Scientist: The starting design is a 79-residue minibinder with this sequence: SLRARLARLQRNREEEAQEYLMFRARARELEAERANGHFSHHGRDAITDEIYMTKMAMMMADFMKALFEEEIRDVRAQL

Its target is a DUF736 domain-containing protein from Hyphomicrobiales: MAIIGNFSTNGNTITGQVRTLTVQMKARLVPIQRTSRDAPDFRVMAGMAEVGAGWNATSTDGEPYISVKLDDPSFAFPINAALWPSQADGDYDLVWNRPKRDA

Predicted structure:
Amino acid sequence: MAIIGNFSTNGNTITGQVRTLTVQMKARLVPIQRTSRDAPDFRVMAGMAEVGAGWNATSTDGEPYISVKLDDPSFAFPINAALWPSQADGDYDLVWNRPKRDA
Amino acid sequence: SLRARLARLQRNREEEAQEYLMFRARARELEAERANGHFSHHGRDAITDEIYMTKMAMMMADFMKALFEEEIRDVRAQL
């Protein structure tokens, strides 16, 4: 498990940075109006590039978070991560964990 | 085969569900220790950090479980 970014609320957007060994980018979660039940709640932008999407989610304990998928032709694999509220109000940690392999 | 993949996804989903329960139990244990323990200021800061990291691990297990549940749903639709 790793924190791969830090974000904060800026008006109606959530802005921050993604930091891994191969991905270092400023990113914005921009709210969008859903067109269907499965449509995302956010578009993830890095400059002019759309690099992903986000969905409002609720943990089993009832705590809100944002499910994030980052995918771009430059990535070897999509990055699935969660924006989890940090201890400071209005701030988020972008958290990633390695997917489980076959047992 | 699709059925073999489904079985693997179901095992992975169950592992994440068990990790969630384990981390939840650990977080509750740490919260009780913090509430009832005799700690220096440094000791209380350390246990507070451990509680935060444990709750983050708990949430990540729940998130990973939800990802497997989506994939299970997709595979079942093809059977």

How does the binder sit?

Colleague: Its second helix lies across the target's strands. Binder M56, M59 and M60 gather around target V95, while binder F63 rests on target Y65, S67 and N80 through A82. The first helix reaches the target's loops at D61 and K100. These structures and all the binding outcomes are computed, not measured.

Scientist: With that as the baseline, what about changing the binder's E to Y at position 19, Y to N at 52 and D to S at 62?

Colleague: That is expected to hurt badly. In the baseline, E19 forms a salt bridge with target K100, while Y52 and D62 hydrogen-bond to target D93 and T60, respectively. The mutant cannot be placed reliably, and no single mutation can be blamed.

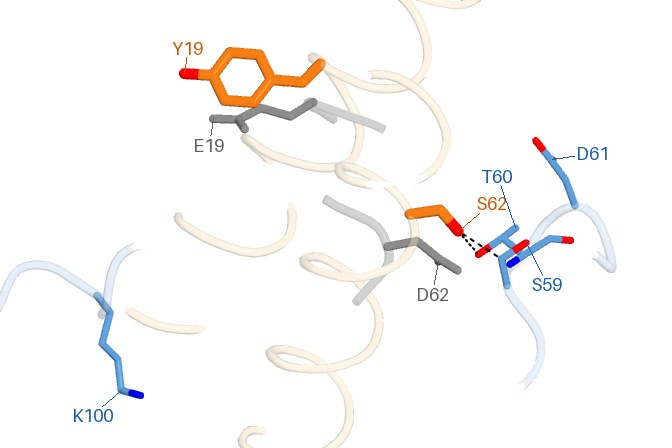
Binder D to S at position 62 and E to Y at 19 near target T60 and K100, with old side chains gray, new ones orange and target residues blue. The close-ups each come from a single predicted structure, whose polar contacts are dashed; the text follows the consensus of the predictions, so the two can differ.

Scientist: And M to L at position 56?

Colleague: It is computed to be neutral, so M56 stays. Leucine keeps methionine's contacts with target M1, I3 and V95 and adds W84, suggesting that either hydrophobic side chain suits this patch.

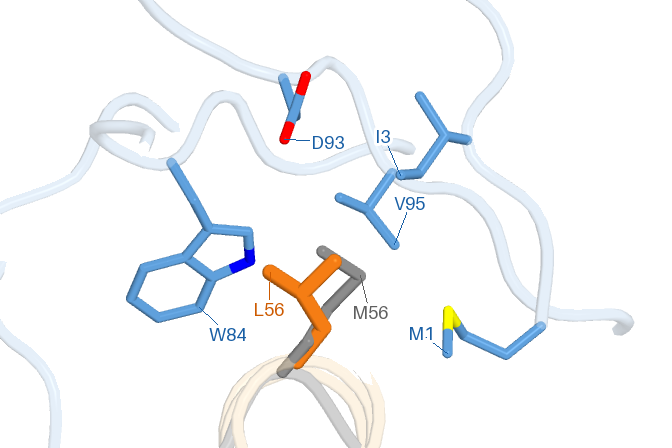
Binder M to L at position 56, beside target M1, I3, W84 and V95.

Scientist: What about R to G at position 8, Y to F at 52 and F to R at 63?

Colleague: Together they are computed to be strongly unfavorable. No dependable arrangement emerges. Glycine removes the side chain touching target D102, phenylalanine lacks the hydroxyl for bonding to target D93, and arginine puts charge where an aromatic ring sat. Any could contribute.

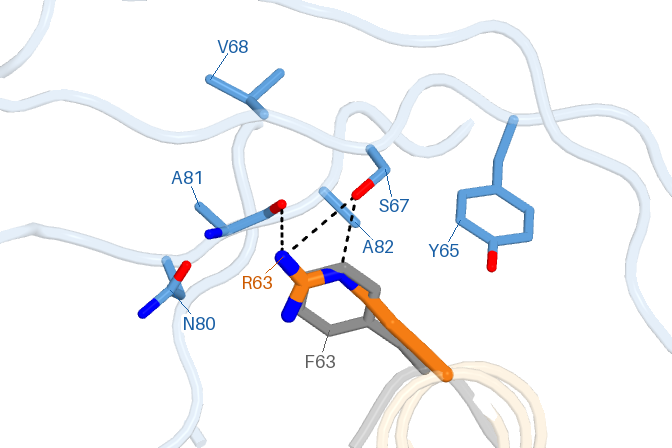
Binder F to R at position 63, with target Y65, S67 and N80 through A82.

Scientist: Take A to H at position 57, M to P at 59 and D to S at 62.

Colleague: This mutant is expected to hurt severely, and its placement is uncertain. The original residues touch target M1, the W84 patch and T60, respectively. Proline may distort the binding helix, although its effect is not isolated.

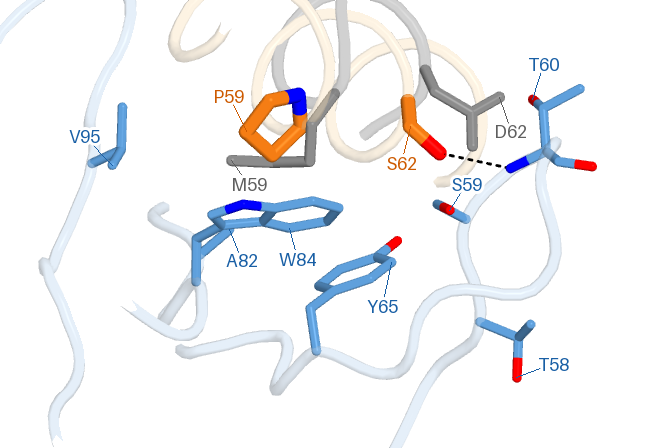
Binder D to S at position 62 and M to P at 59, near target T60 and W84.

Scientist: How does D to H at position 62 fare?

Colleague: No real change is expected, and D62 stays. Histidine preserves the hydrogen bonding to target T60 and adds bonds to Y65 and the T58 backbone there. Binder E16 loses contact with target K100, but the contacts do not clearly explain the tie.

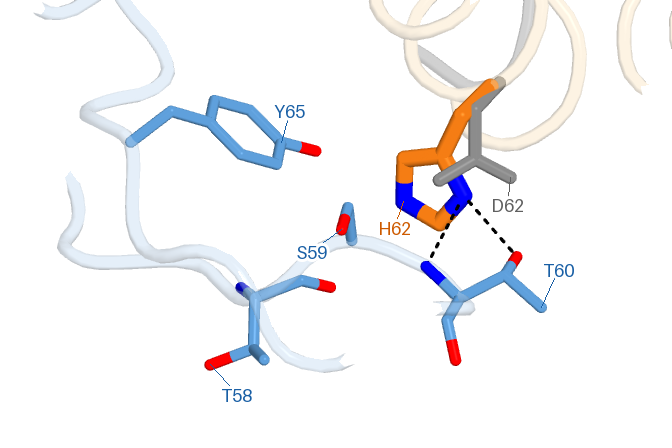
Binder D to H at position 62, among target T58, S59, T60 and Y65.

Scientist: Consider Y to R at position 52, M to L at 56 and A to Y at 57.

Colleague: The set is computed to be neutral and is not kept. R52 loses the hydrogen bond to target D93 and only grazes target Q87, while L56 and Y57 still meet target M1. That bond appears dispensable here.

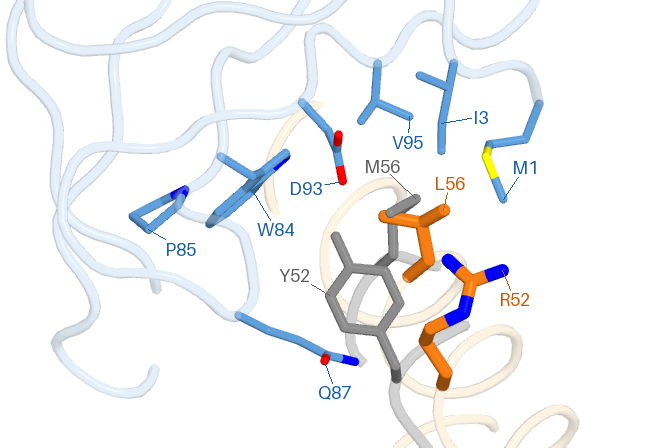
Binder M to L at position 56 and Y to R at 52, with target M1, Q87, D93 and V95.

Scientist: What does F to I at position 63 do?

Colleague: It is expected to hurt greatly, even alone. Phenylalanine spans target Y65, S67 and N80 through A82, whereas the isoleucine mutant has no trustworthy docking position. This strand surface probably needs the broad ring, and hydrophobicity alone is not enough.

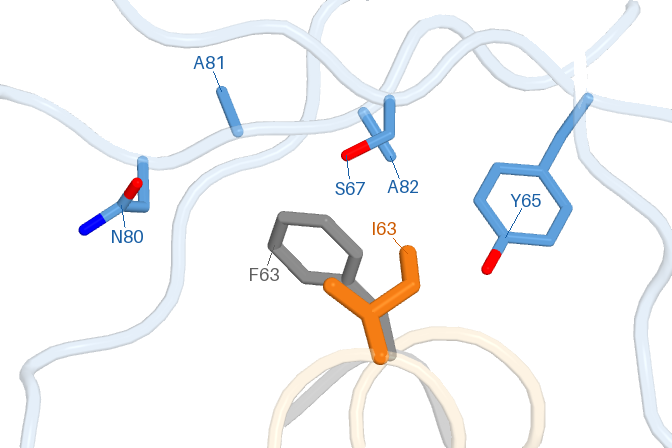
Binder F to I at position 63, facing target Y65, S67 and N80 through A82.

Scientist: And E to Y at position 16, A to R at 57 and L to Q at 67?

Colleague: They are expected to make little difference, so the baseline stands. Y16 still lies against target K100 and adds a bond to its backbone, R57 keeps contact with target M1, and Q67 loosens contact with target N80. These positions seem tolerant.

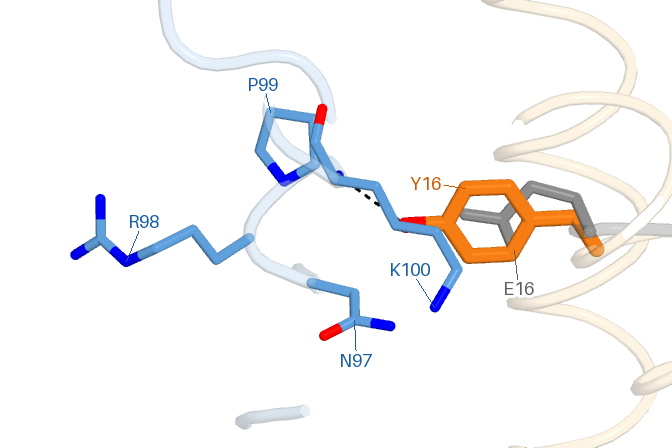
Binder E to Y at position 16, near target P99 and K100.

Scientist: What about Y to F at position 20 and M to K at 58?

Colleague: The pair is computed to be strongly favorable and becomes the baseline. M58 hardly reaches target D61, but K58 forms salt bridges with target D61 and E63. F20 gives up a hydrogen bond while staying against target T60 and D61. Matching the acidic patch with a positive charge plausibly explains the gain, though neither mutation appears alone.

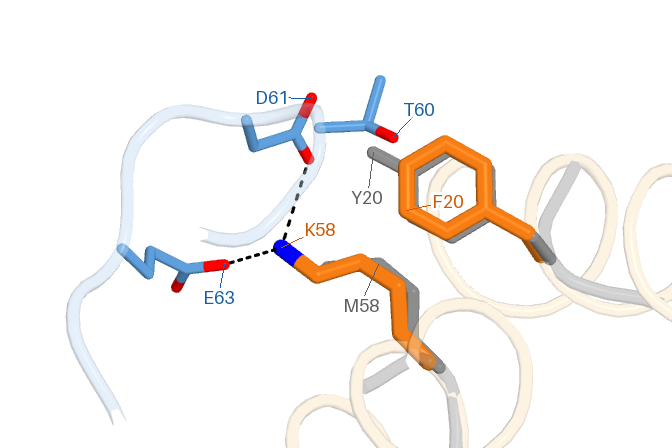
Binder Y to F at position 20 and M to K at 58, beside target T60, D61 and E63.

Scientist: Now M to R at position 53, M to H at 59 and F to V at 63?

Colleague: These are expected to hurt substantially. Of the ring's former target partners, V63 keeps only Y65. H59 trades contact with target A82 for a hydrogen bond to target E63, and R53 remains peripheral. Lost packing at 63 is a likely cause, consistent with the isoleucine mutant.

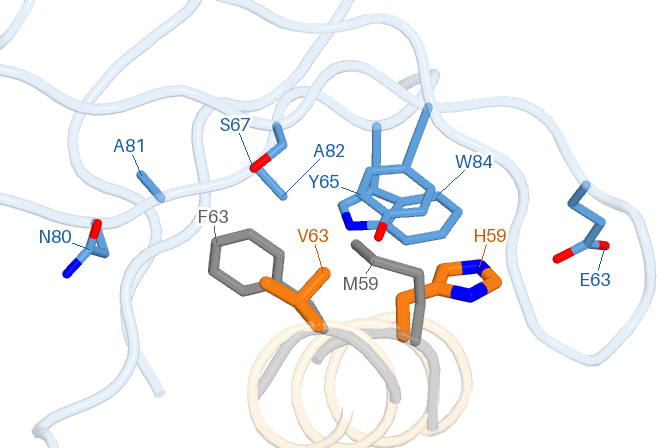
Binder F to V at position 63 and M to H at 59, with target E63, Y65, A82 and W84.

Scientist: How about M to N at position 56 with D to H at 62?

Colleague: That is computed to be highly unfavorable, with no credible bound arrangement. H62 is neutral in the starting design, so suspicion falls on polar asparagine replacing methionine against hydrophobic target M1, I3 and V95. The baseline has changed, however, so histidine is not cleared.

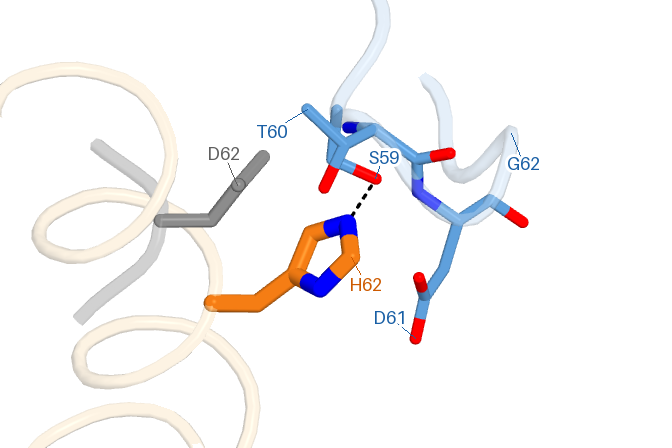
Binder D to H at position 62, near target S59, T60 and D61.

Scientist: And M to Q at position 60?

Colleague: It is expected to hurt, so M60 stays. Glutamine keeps contact with target M1 and V95 and hydrogen-bonds to target W84 and N97, but loses methionine's packing against W96 and N97. The new bonds may not repay the cost of burying a polar group.

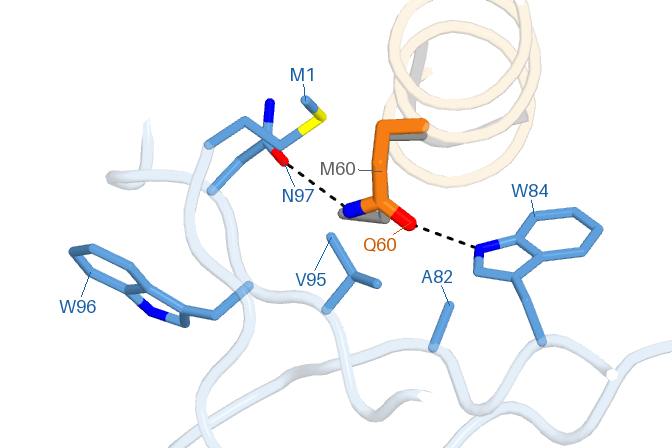
Binder M to Q at position 60, among target W84, V95, W96 and N97.

Scientist: What of M to L at position 56, M to Q at 60 and F to Y at 68?

Colleague: This combination is expected to help, and all three enter the baseline. L56 adds contact with target W84. Q60 bonds to the target's V95 backbone as well as W84 and N97, and Y68 adds a bond to the target's K100 backbone. Since L56 alone is neutral in the starting design and Q60 alone is unfavorable, the gain may come from Y68 or from the mutations acting together.

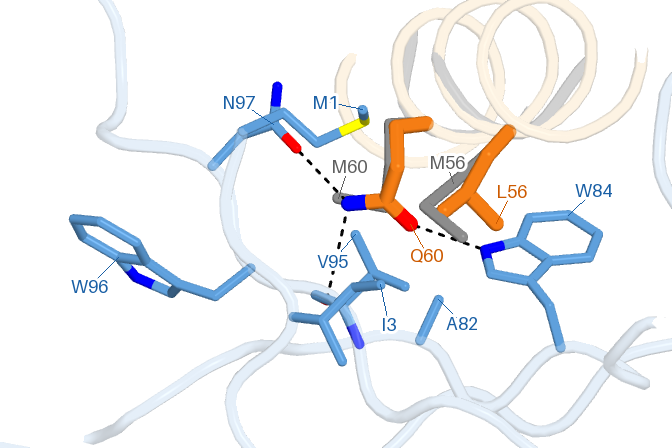
Binder M to Q at position 60 and M to L at 56, with target I3, W84, V95 and N97.

Scientist: What happens with M to G at position 59?

Colleague: It is computed to be favorable and is carried forward. Methionine lies against target E63 and W84, whereas glycine only brushes W84, and binder Q60 gains packing against target N97. Glycine usually destabilizes helices, but removing bulk here may let its neighbors settle closer.

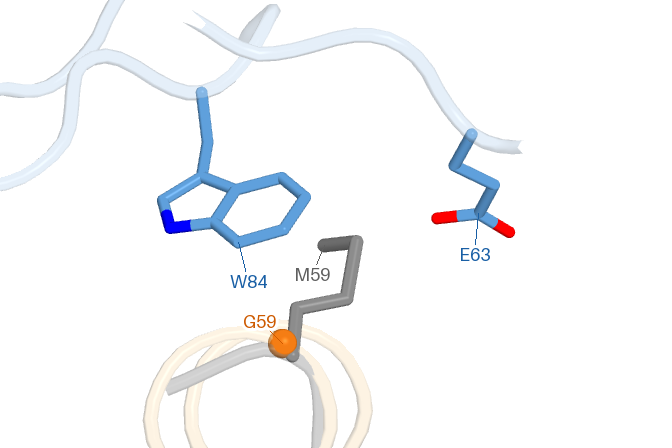
Binder M to G at position 59, beside target E63 and W84.

Scientist: Then E to D at position 16, G to I at 59 and Q to M at 60?

Colleague: The mutant is expected to hurt considerably. D16 keeps the salt bridge to target K100, I59 meets target S59, Y65 and W84, and M60 gains target W96 but loses glutamine's hydrogen bonds. Renewed bulk at 59 or those missing bonds could be responsible.

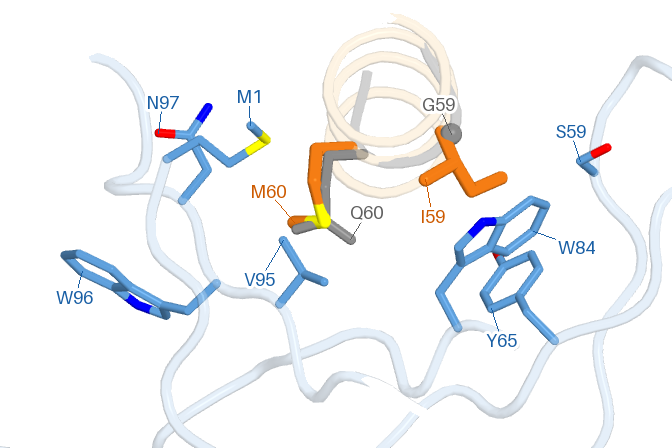
Binder Q to M at position 60 and G to I at 59, near target Y65, W84, V95 and N97.

Scientist: Consider F to L at position 20 and Y to N at 52.

Colleague: The computed effect is negligible, and neither is kept. Both smaller residues largely withdraw, L20 from target T60 and D61, and N52 from target S86, Q87 and D93. Binder R24 gains a hydrogen bond to target T60, which may compensate.

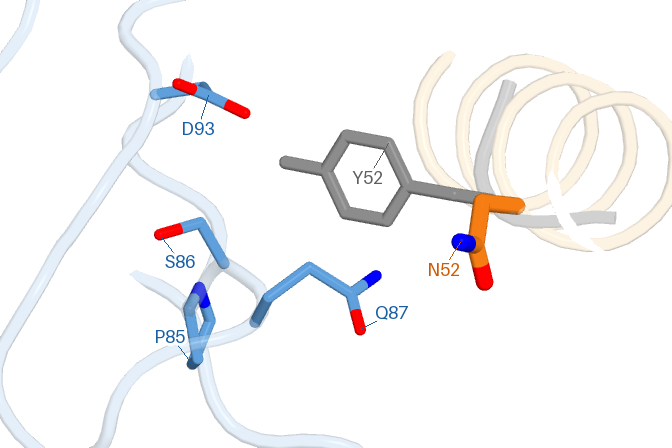
Binder Y to N at position 52, with target S86, Q87 and D93.

Scientist: And N to F at position 12?

Colleague: It is expected neither to help nor to hurt, so N12 stays. Phenylalanine extends the contact from target K100 to R101, and binder R11 gains a salt bridge with target D102. These extra loop contacts bring no evident benefit.

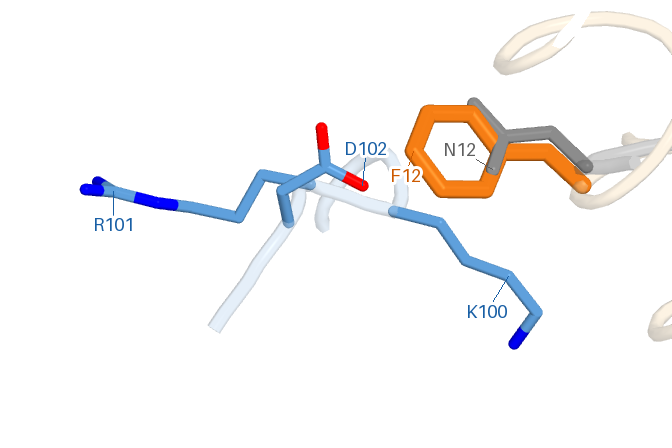
Binder N to F at position 12, beside target K100, R101 and D102.

Scientist: What about N to E at position 12, G to M at 59 and M to F at 64?

Colleague: They are computed to be very unfavorable, leaving the binder's position unresolved. In the baseline, N12 touches target K100 and M64 touches target N97 and P99. Restoring M59 reverses a favorable mutation, and a rigid ring at 64 might crowd the loop, but the effects cannot be separated.

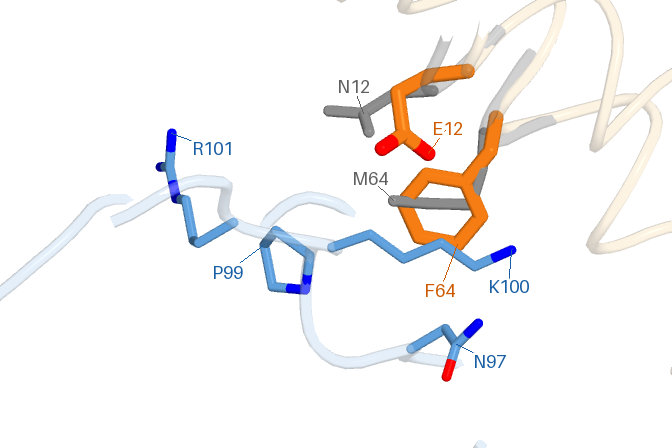
Binder M to F at position 64 and N to E at 12, near target N97, P99 and K100.

Scientist: How do Q to F at position 60 and A to I at 66 fare?

Colleague: They are expected to hurt sharply. F60 rests against target V95, W96 and N97 without glutamine's hydrogen bonds, and binder positions 56, 57 and 60 all lose target M1. I66 only skims target T58 and Y65. The added bulk may shift the helix.

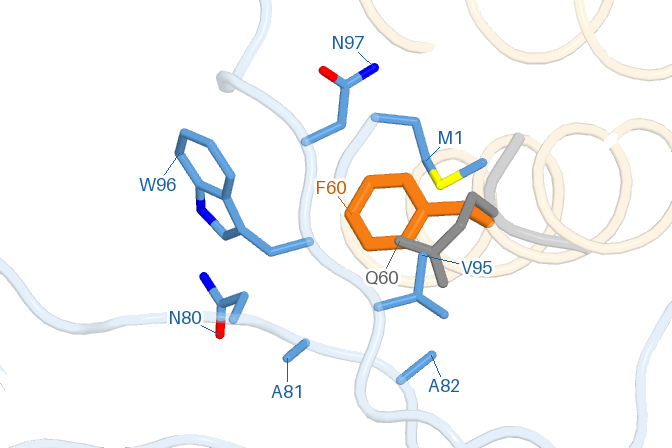
Binder Q to F at position 60, with target M1, V95, W96 and N97.

Scientist: Which design is best overall?

Colleague: The one carrying F20, L56, K58, G59, Q60 and Y68. Its interface is confidently modelled, and it is predicted to bind far better than the start: SLRARLARLQRNREEEAQEFLMFRARARELEAERANGHFSHHGRDAITDEIYMTKLAKGQADFMKALYEEEIRDVRAQL

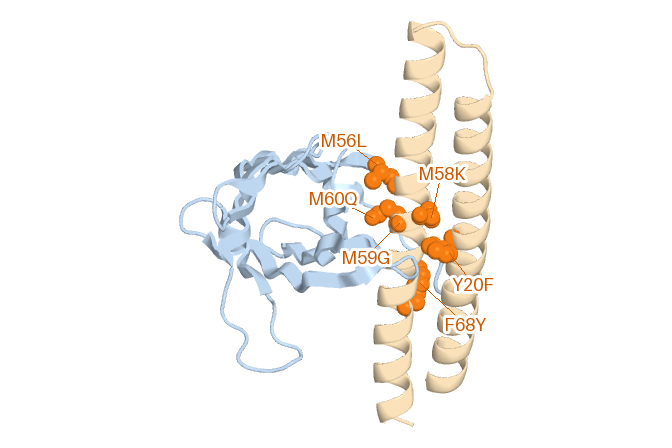
The whole final complex, with the target pale blue, the binder pale orange and side chains that differ from the start as orange spheres.

Scientist: So what does this target want from a binder?

Colleague: The predictions favor a helix across the target's strands, with phenylalanine at binder position 63 and a hydrophobic methionine or leucine at 56. They favor lysine at 58, facing target D61 and E63, in company with F20, and glycine over methionine at 59. Glutamine at 60 is favored alongside L56 and Y68, though not alone. Binder position 62 hydrogen-bonds to target T60 as either aspartate or histidine, and acidic residues on the first helix meet target K100. Binder positions 12, 52 and 57 appear more forgiving.

The clearest thing to avoid is replacing the binder's ring at 63. Combined mutants also caution against a small polar residue at 56, proline or bulk at 59, and an aromatic ring at 60. Extra contacts alone do not guarantee better predicted binding.